Nanobody design against a 14 kDa fatty acid-binding protein-like target

The target is the 14 kDa fatty acid-binding protein-like from Saccoglossus kowalevskii.

Target sequence: MSILQLMIGKWKHDRDSDDDDLIEVLMQGMGLPLAVARITACSSPVINISQNGDVYCIQFDIEKQSFVATFKIGQPFDEMTNPMGKKRKSLTYIDDEGRLVMKAVDPKDTFISIWNVQGDELTTTLVDDDEKAVRYYHRV

Starting nanobody, numbered sequentially rather than by an antibody scheme: EVQLVESGGGQVETGGSLRLSCQASGSLSSSALVAWFRQRPGKEREFVATIATASGETTYGSSVKGRFTISRDNAKSTVYLQMNSLKPEDTAVYYCYAIYGLKDSWGQGTQVTVSS

The two are predicted to dock like this:
């Protein structure tokens, strides 16, 4: 079963590899406004991942806000559809370890997220320049 | 660090064809993905075509689909963009792009000018 098939479903935030301050920094690197980045770091968001044909949708719900990425593998897309968030051109590919990488394409944008599933645990590894942290989610 | 050098740009009339080449200093088989982007006058850099290394799957921007073809020759460490049925709106600087691990590399660009 491919990583993409394993990712389909609903996932609830469980824990992080690092404290809220580092998560907040990485959320700002993701393009979230400062207040939203803090709320995201301190809360337990839900991720809903779905597929229609070759199109994937990742919906990330925080409080009263939703952030949606809709994409085909290997085809650049606009990552943020919420007008309060940073607009980012991104693309996705599968790495040598079979993980899904979502990487910014703009030469000045260093943000990367790496998505993996092992059993009923989804991990999102957030990378921006020298900063790195992992968010852990369980299937619900 | 992998270097990418584009060539094959030039001036061509509407309806004409050009083939762009991109020479990589490292092995293309070690990349995760290679692609072409372009920057039209006064516009942001935009996606043209991609080819995934493992699957060989290609994708194209809507404005070029059916007219442009991305391909590669791993033995020559070269990526190609065959551009057919060229239009004035295809006038742009074309950039080669590749991902190795988590890092991307950009070429310097090659100018394509399509005269009406």
């Amino acid at each position: 079963m491919s990583i993409l098939q394993l990712m389909i479903g609903k996932w609830k935030h469980d824990r992080d590899s690092d404290d809220d301050d580092l998560i907040e920094v990485l959320m700002q690197g993701m393009g979230l406004p400062l207040a939203v980045a803090r709320i995201t770091a301190c809360s337990s968001p839900v991720i809903n991942i779905s597929q229609n044909g070759d199109v994937y949708c990742i919906q990330f719900d925080i409080e009263k806000q939703s952030f949606v990425a809709t994409f085909k593998i290997g085809q650049p897309f606009d990552e943020m559809t919420n007008p309060m968030g940073k607009k980012r051109k991104s693309l996705t590919y599968i790495d040598d370890e079979g993980r899904l990488v979502m990487k910014a394409v703009d030469p000045k944008d260093t943000f990367i997220s790496i998505w993996n599933v092992q059993g009923d645990e989804l991990t999102t590894t957030l990378v921006d320049d020298d900063e790195k942290a992992v968010r852990y989610y369980h299937r619900v | 660090e992998v270097q990418l050098v584009e060539s094959g740009g030039g001036q061509v009339e509407t309806g004409g064809s050009l083939r762009l080449s991109c020479q990589a200093s490292g092995s293309l088989s070690s990349s995760a993905l290679v692609a072409w982007f372009r920057q039209r006058p006064g516009k942001e850099r935009e996606f043209v075509a991609t080819i995934a290394t493992a699957s060989g799957e290609t994708t194209y921007g809507s404005s070029v689909k059916g007219r442009f073809t991305i391909s590669r020759d791993n033995a020559k460490s070269t990526v190609y963009l065959q551009m057919n049925s060229l239009k004035p709106e295809d006038t742009a600087v074309y950039y080669c792009y590749a991902i190795y691990g988590l890092k991307d590399s950009w070429g310097q660009g090659t100018q394509v000018t399509v005269s009406s």

Every structure and outcome here is a prediction, with no measured affinity behind it.

1. The first mutant changes the binder's L to I at position 33, Y to N at position 97 and D to E at position 104, and is predicted to bind far more weakly than the starting design. Originally, L33 in CDR1 rests against target L91, while in CDR3, Y97 grazes target L91, K103 and V105, and D104 forms a salt bridge with target K103. The mutant cannot be placed reliably, so its new contacts are unknown.

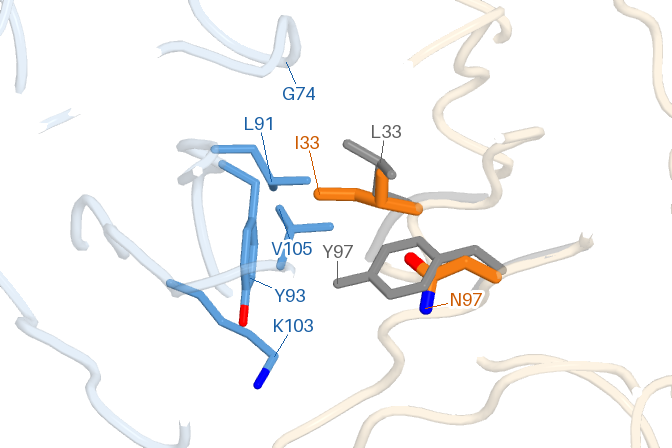
L to I at position 33 and Y to N at position 97 are overlaid on the earlier pose near target L91, Y93 and V105, with old side chains gray, new ones orange and target residues blue. Only one of the repeated predictions is pictured each time, with dashes for its possible hydrogen bonds; the discussion ignores those that don't recur across predictions.

2. Substituting L to F at position 33, Y to D at position 97 and I to V at position 99 is predicted to be deleterious. I99, in CDR3, lies against target Y93 in the starting design. The mutant's pose is uncertain, but a shorter side chain there and a charge beside target L91 and V105 could both suit this nonpolar surface poorly.

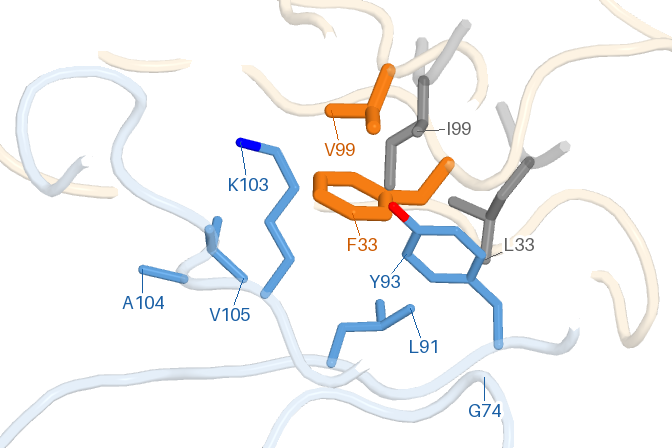
L to F at position 33 and I to V at position 99 are shown with target L91, Y93 and K103.

3. With Y to V at position 97 and L to D at position 102, the binder is much less likely to bind, by the model. L102 in CDR3 normally sits against target I112 and I114. No dependable pose emerges, though a carboxylate would be costly to bury against these isoleucines. The loss of the ring at position 97 may also contribute.

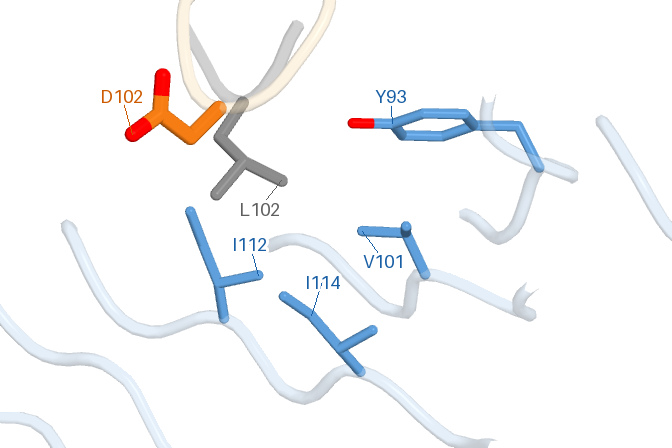
L to D at position 102 is overlaid on the earlier pose beside target V101, I112 and I114.

4. Y to W at position 97 together with L to F at position 102 is predicted to destabilize the complex greatly. Both side chains become larger and remain suited to a nonpolar surface, yet the model finds no convincing arrangement. Added hydrophobic bulk does not appear to be enough near target V105 and I112, where shape may matter too.

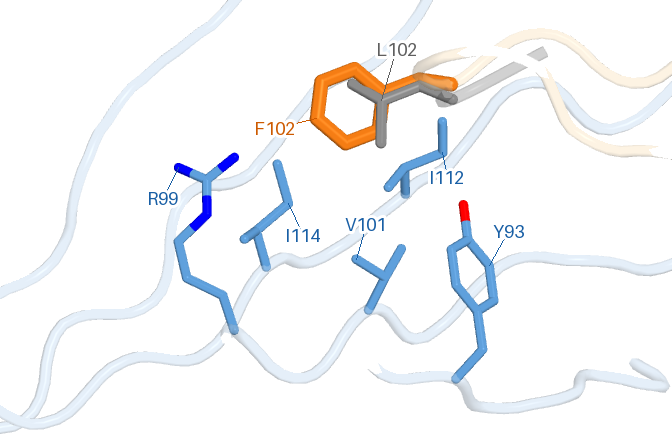
L to F at position 102 is shown with target Y93, V101, I112 and I114.

5. This mutant carries A to Y at position 52 and Y to K at position 100, and is predicted to bind more weakly. Neither A52 in CDR2 nor Y100 in CDR3 touches the target consistently beforehand, and the mutant's pose is unresolved. The contacts therefore leave the result unexplained, and the starting design remains the best design so far.

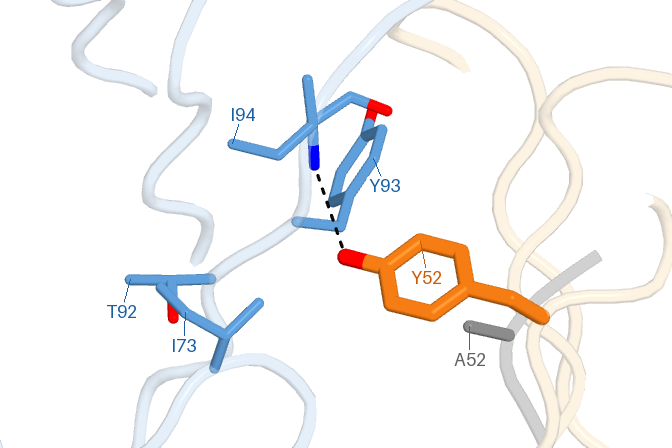
A to Y at position 52 is shown with target I73, T92, Y93 and I94.

6. A to L at position 52 and A to P at position 54, both in CDR2, are predicted to stabilize the complex greatly. Neither alanine has a lasting target contact, but L52 reaches target I73, pairing aliphatic side chains. P54 stays off the target and might stiffen the loop, so the credit cannot be divided. Binder T50 also settles against target G74 and binder Y97 against target L91, while framework W106 leaves target P107. Both substitutions are carried forward in the new best design so far.

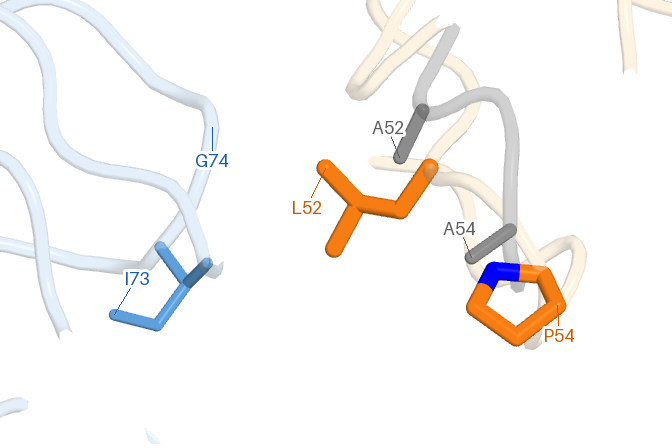
A to L at position 52 and A to P at position 54 are shown with target I73 and G74.

7. Far weaker binding is predicted for T to N at position 59 combined with L to V at position 102. In the best design so far, L102 spans target V101, I112 and I114, whereas the shorter valine reaches only I112. In CDR2, N59 lies against target Q75, which T59 only brushes, but binder T50 loses its hydrogen bond to the backbone of target G74. Thinner coverage of the hydrophobic patch and the missing bond are both plausible causes.

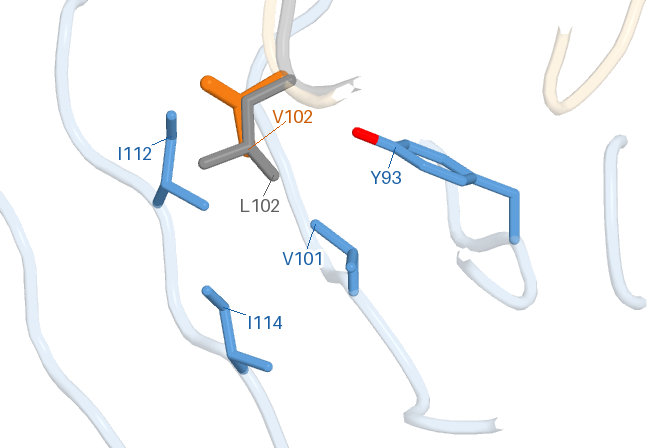
L to V at position 102 is shown with target Y93, V101, I112 and I114.

8. Changing L to I at position 33, G to R at position 101 and L to A at position 102 is predicted to be strongly deleterious. In the best design so far, L33 leans on target Y93, and the backbone of G101 in CDR3 hydrogen-bonds to the same tyrosine. The mutant has no trustworthy pose. Arginine may disturb a backbone shape that glycine allows, and alanine is probably too short to replace L102.

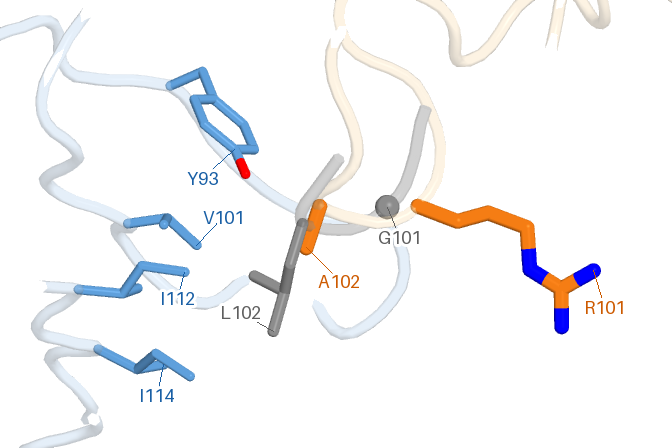
G to R at position 101 and L to A at position 102 are overlaid on the earlier pose near target Y93, V101, I112 and I114.

9. The model rates a mutant with I to M at position 99 and D to E at position 104 as much less likely to bind. I99 fits against target L91 and Y93, and D104 pairs with target K103. The replacements preserve hydrophobicity and charge, respectively, but the binder's placement becomes uncertain. Their greater length and flexibility may fit these sites less well.

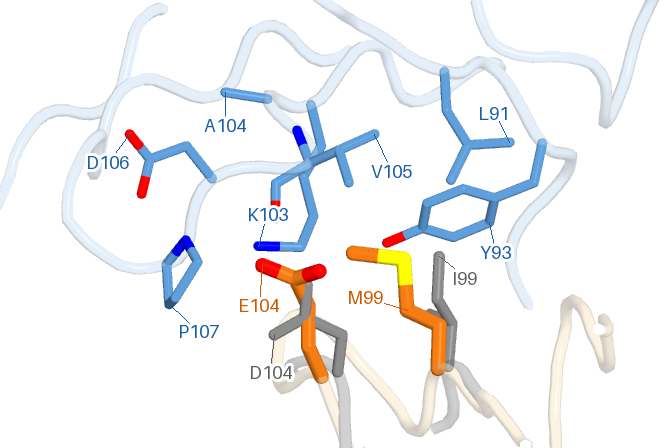
I to M at position 99 and D to E at position 104 are overlaid on the earlier pose near target L91, Y93, K103 and P107.

10. T to A at position 59, I to Q at position 99 and D to I at position 104 are together predicted to destabilize the complex severely. Glutamine brings a polar amide to the site beside target L91 and Y93, isoleucine cannot bond to the amino group of target K103, and alanine offers little to target Q75. Without a reliable pose, these remain possible reasons only.

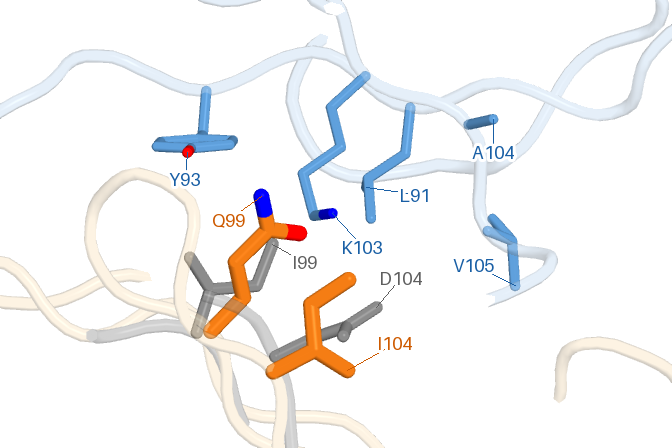
I to Q at position 99 and D to I at position 104 are overlaid on the earlier pose near target L91, Y93 and K103.

11. A mutant with I to A at position 99, G to D at position 101 and L to F at position 102 is predicted to bind much more weakly. All three original residues engage the target's strands, around Y93 and I112. The model cannot settle on a pose, and reshaping so much of CDR3 at once obscures which substitution matters.

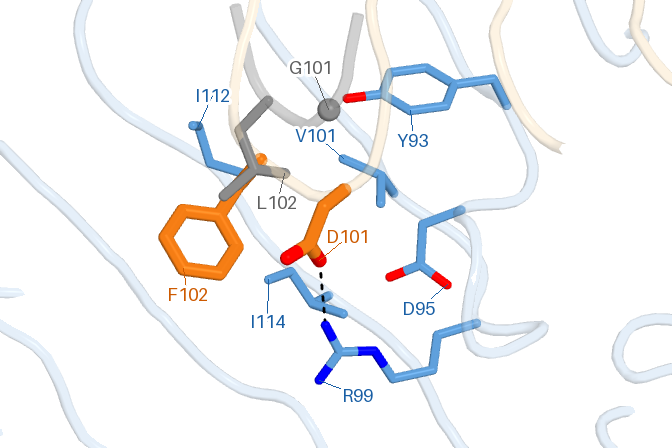
G to D at position 101 and L to F at position 102 are shown with target Y93, D95, R99, I112 and I114.

12. Pairing L to I at position 33 with L to A at position 102 is predicted to be highly deleterious, again with an uncertain pose. This repeats mutant 8 with G101 intact, so arginine is not needed for a large predicted loss. Uncovering target V101, I112 and I114 is a likely reason, although the altered branching at position 33, beside target Y93, may share responsibility.

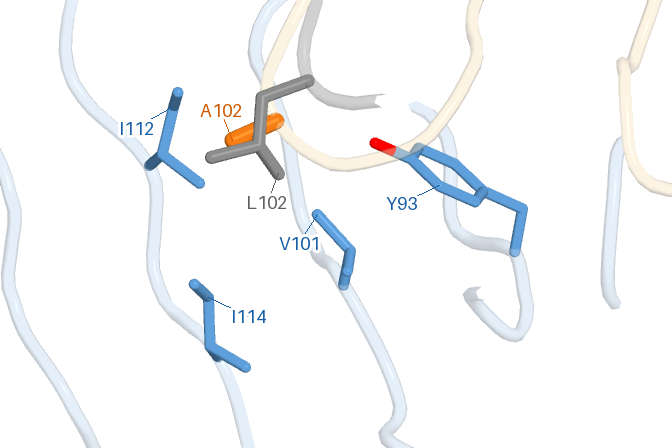
L to A at position 102 is shown with target Y93, V101, I112 and I114.

13. With Y to K at position 100 and D to T at position 104, the binder is predicted to bind more tightly. T104 replaces the salt bridge to target K103 with a hydrogen bond and also touches target P107, a dual role that suits threonine's hydroxyl and methyl groups. Binder T59 gains a hydrogen bond to target Q75, and binder Y97 now rests on target V105 and hydrogen-bonds to its backbone. Position 100 stays free of persistent contacts, which points toward T104 as the cause without isolating it. The best design so far now includes both substitutions.

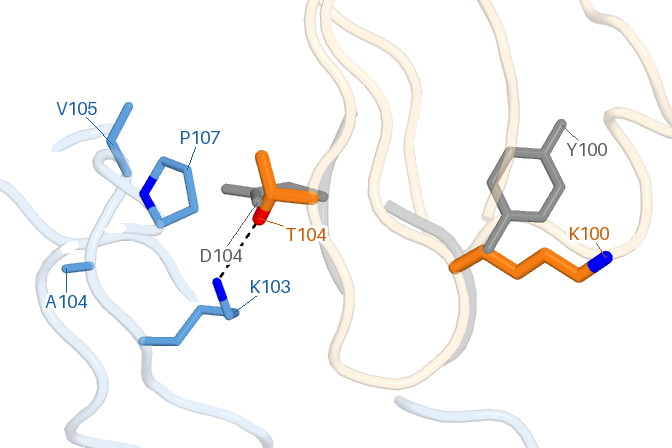
D to T at position 104 and Y to K at position 100 are shown with target K103, V105 and P107.

14. A to V at position 32 plus L to Q at position 102 makes the binder far less likely to bind, by the model. In CDR1, V32 keeps the alanine's contact with target Y93, but Q102 only skims the patch that leucine covers. Binder L33 loses target Y93, binder I99 loses target L91, and the hydrogen bond from binder G101 disappears. A polar side chain at position 102 may unseat CDR3, though the bulkier V32 could also shift its neighbors.

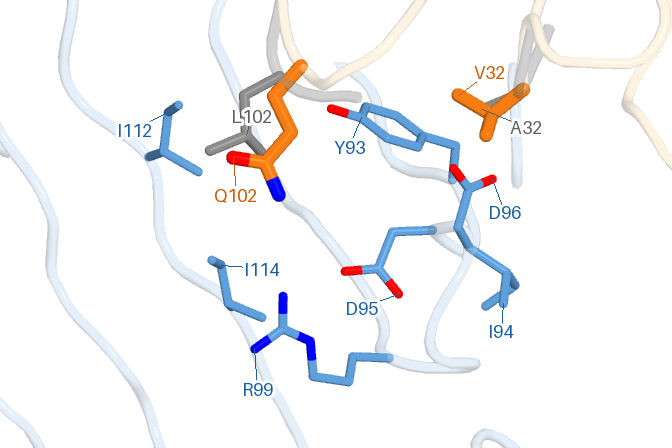
L to Q at position 102 and A to V at position 32 are shown with target Y93, D95, I112 and I114.

15. The complex is predicted to be greatly destabilized by L to I at position 52 and I to N at position 99. I52 still meets target I73, but N99 keeps only target Y93, giving up the isoleucine's contacts with target L91 and K103. Binder L33 picks up target G74 and L91, while binder F47 loses target Q75 and the hydrogen bonds from binder T59 and Y97 vanish. Binder E57 also approaches the like-charged target D54. The pattern suggests a shifted interface, perhaps from lost hydrophobic support at position 99.

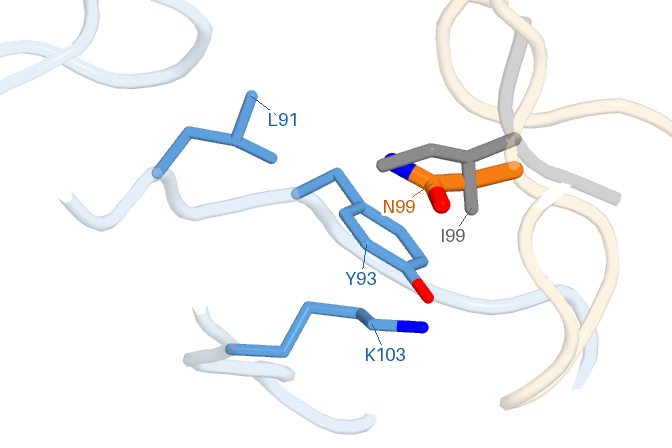
I to N at position 99 is shown with target L91, Y93 and K103.

16. S to T at position 30, S to L at position 31 and K to G at position 103 of the binder are predicted to be beneficial. These CDR1 and CDR3 positions have no sustained target contact before or after, and binder L33 loses its contact with target Y93. The contacts do not account for the gain, although altered loop conformations might. All three substitutions are kept in the best design so far.

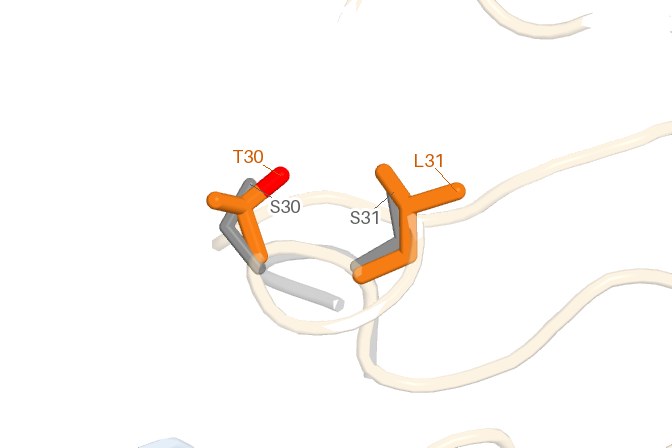
S to T at position 30 and S to L at position 31 are shown, with no target residue near enough to draw.

17. Weaker binding is predicted for Y to L at position 97 with L to F at position 102. F102 retains the leucine's contacts with target V101, I112 and I114. L97, however, loses the tyrosine's contact with target L91 and its hydrogen bond to the backbone of target V105, a residue it now only grazes. Binder T104 leaves target P107, while binder L33 gains target L91. The contacts point more toward the missing tyrosine, though neither substitution is tested alone.

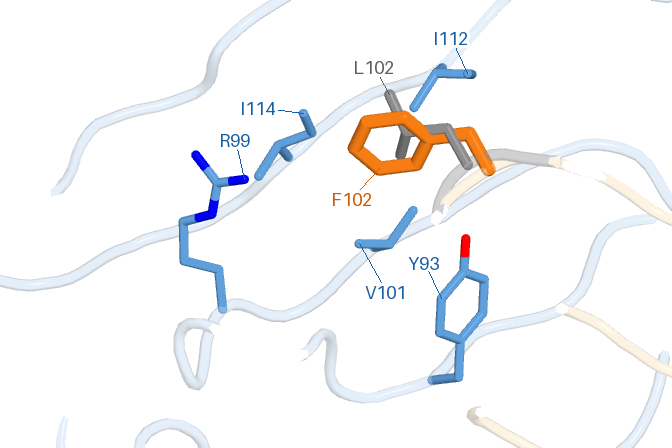
L to F at position 102 is shown with target Y93, V101, I112 and I114.

The best design overall is mutant 16, which also carries the substitutions from mutants 6 and 13. It is predicted to bind far more tightly than the starting design, and its interface is modelled with confidence.

Final sequence: EVQLVESGGGQVETGGSLRLSCQASGSLSTLALVAWFRQRPGKEREFVATILTPSGETTYGSSVKGRFTISRDNAKSTVYLQMNSLKPEDTAVYYCYAIKGLGTSWGQGTQVTVSS

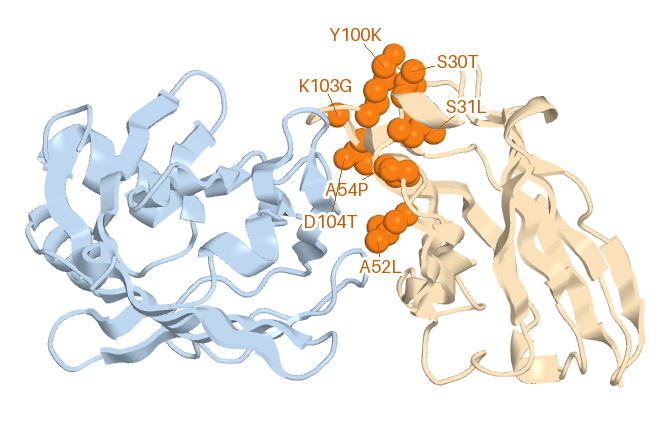
The whole final complex is shown with the target pale blue, the binder pale orange and the side chains that differ from the start as orange spheres.

The predictions favor a binder that covers the nonpolar side chains on the target's strands with well-fitted CDR3 residues. Binder L102 lies on target V101, I112 and I114, and binder I99 on target L91 and Y93. That tyrosine also meets binder A32 and hydrogen-bonds to the backbone of binder G101. Binder Y97 offers a ring to target L91 and V105, along with a hydrogen bond to the V105 backbone. At position 104, a small, neutral hydrogen-bonding side chain such as threonine serves target K103 and P107 without needing a salt bridge.

At the target loop from I73 to P76, the favored arrangement has an aliphatic leucine at binder position 52 against I73, with binder T50 and T59 hydrogen-bonding to the G74 backbone and Q75. Framework aromatics complete the surface, with binder F47 on target Q75 and P76, F37 on target P76 and V105, and W106 on target V105.

The predictions argue against polar, charged or shortened side chains at binder positions 99 and 102, and against replacing Y97 or G101. Mutants with larger hydrophobic residues at 97 or 102, or with L33 replaced, also fare worse. Every mutant combines substitutions, so these preferences are inferences from recurring patterns.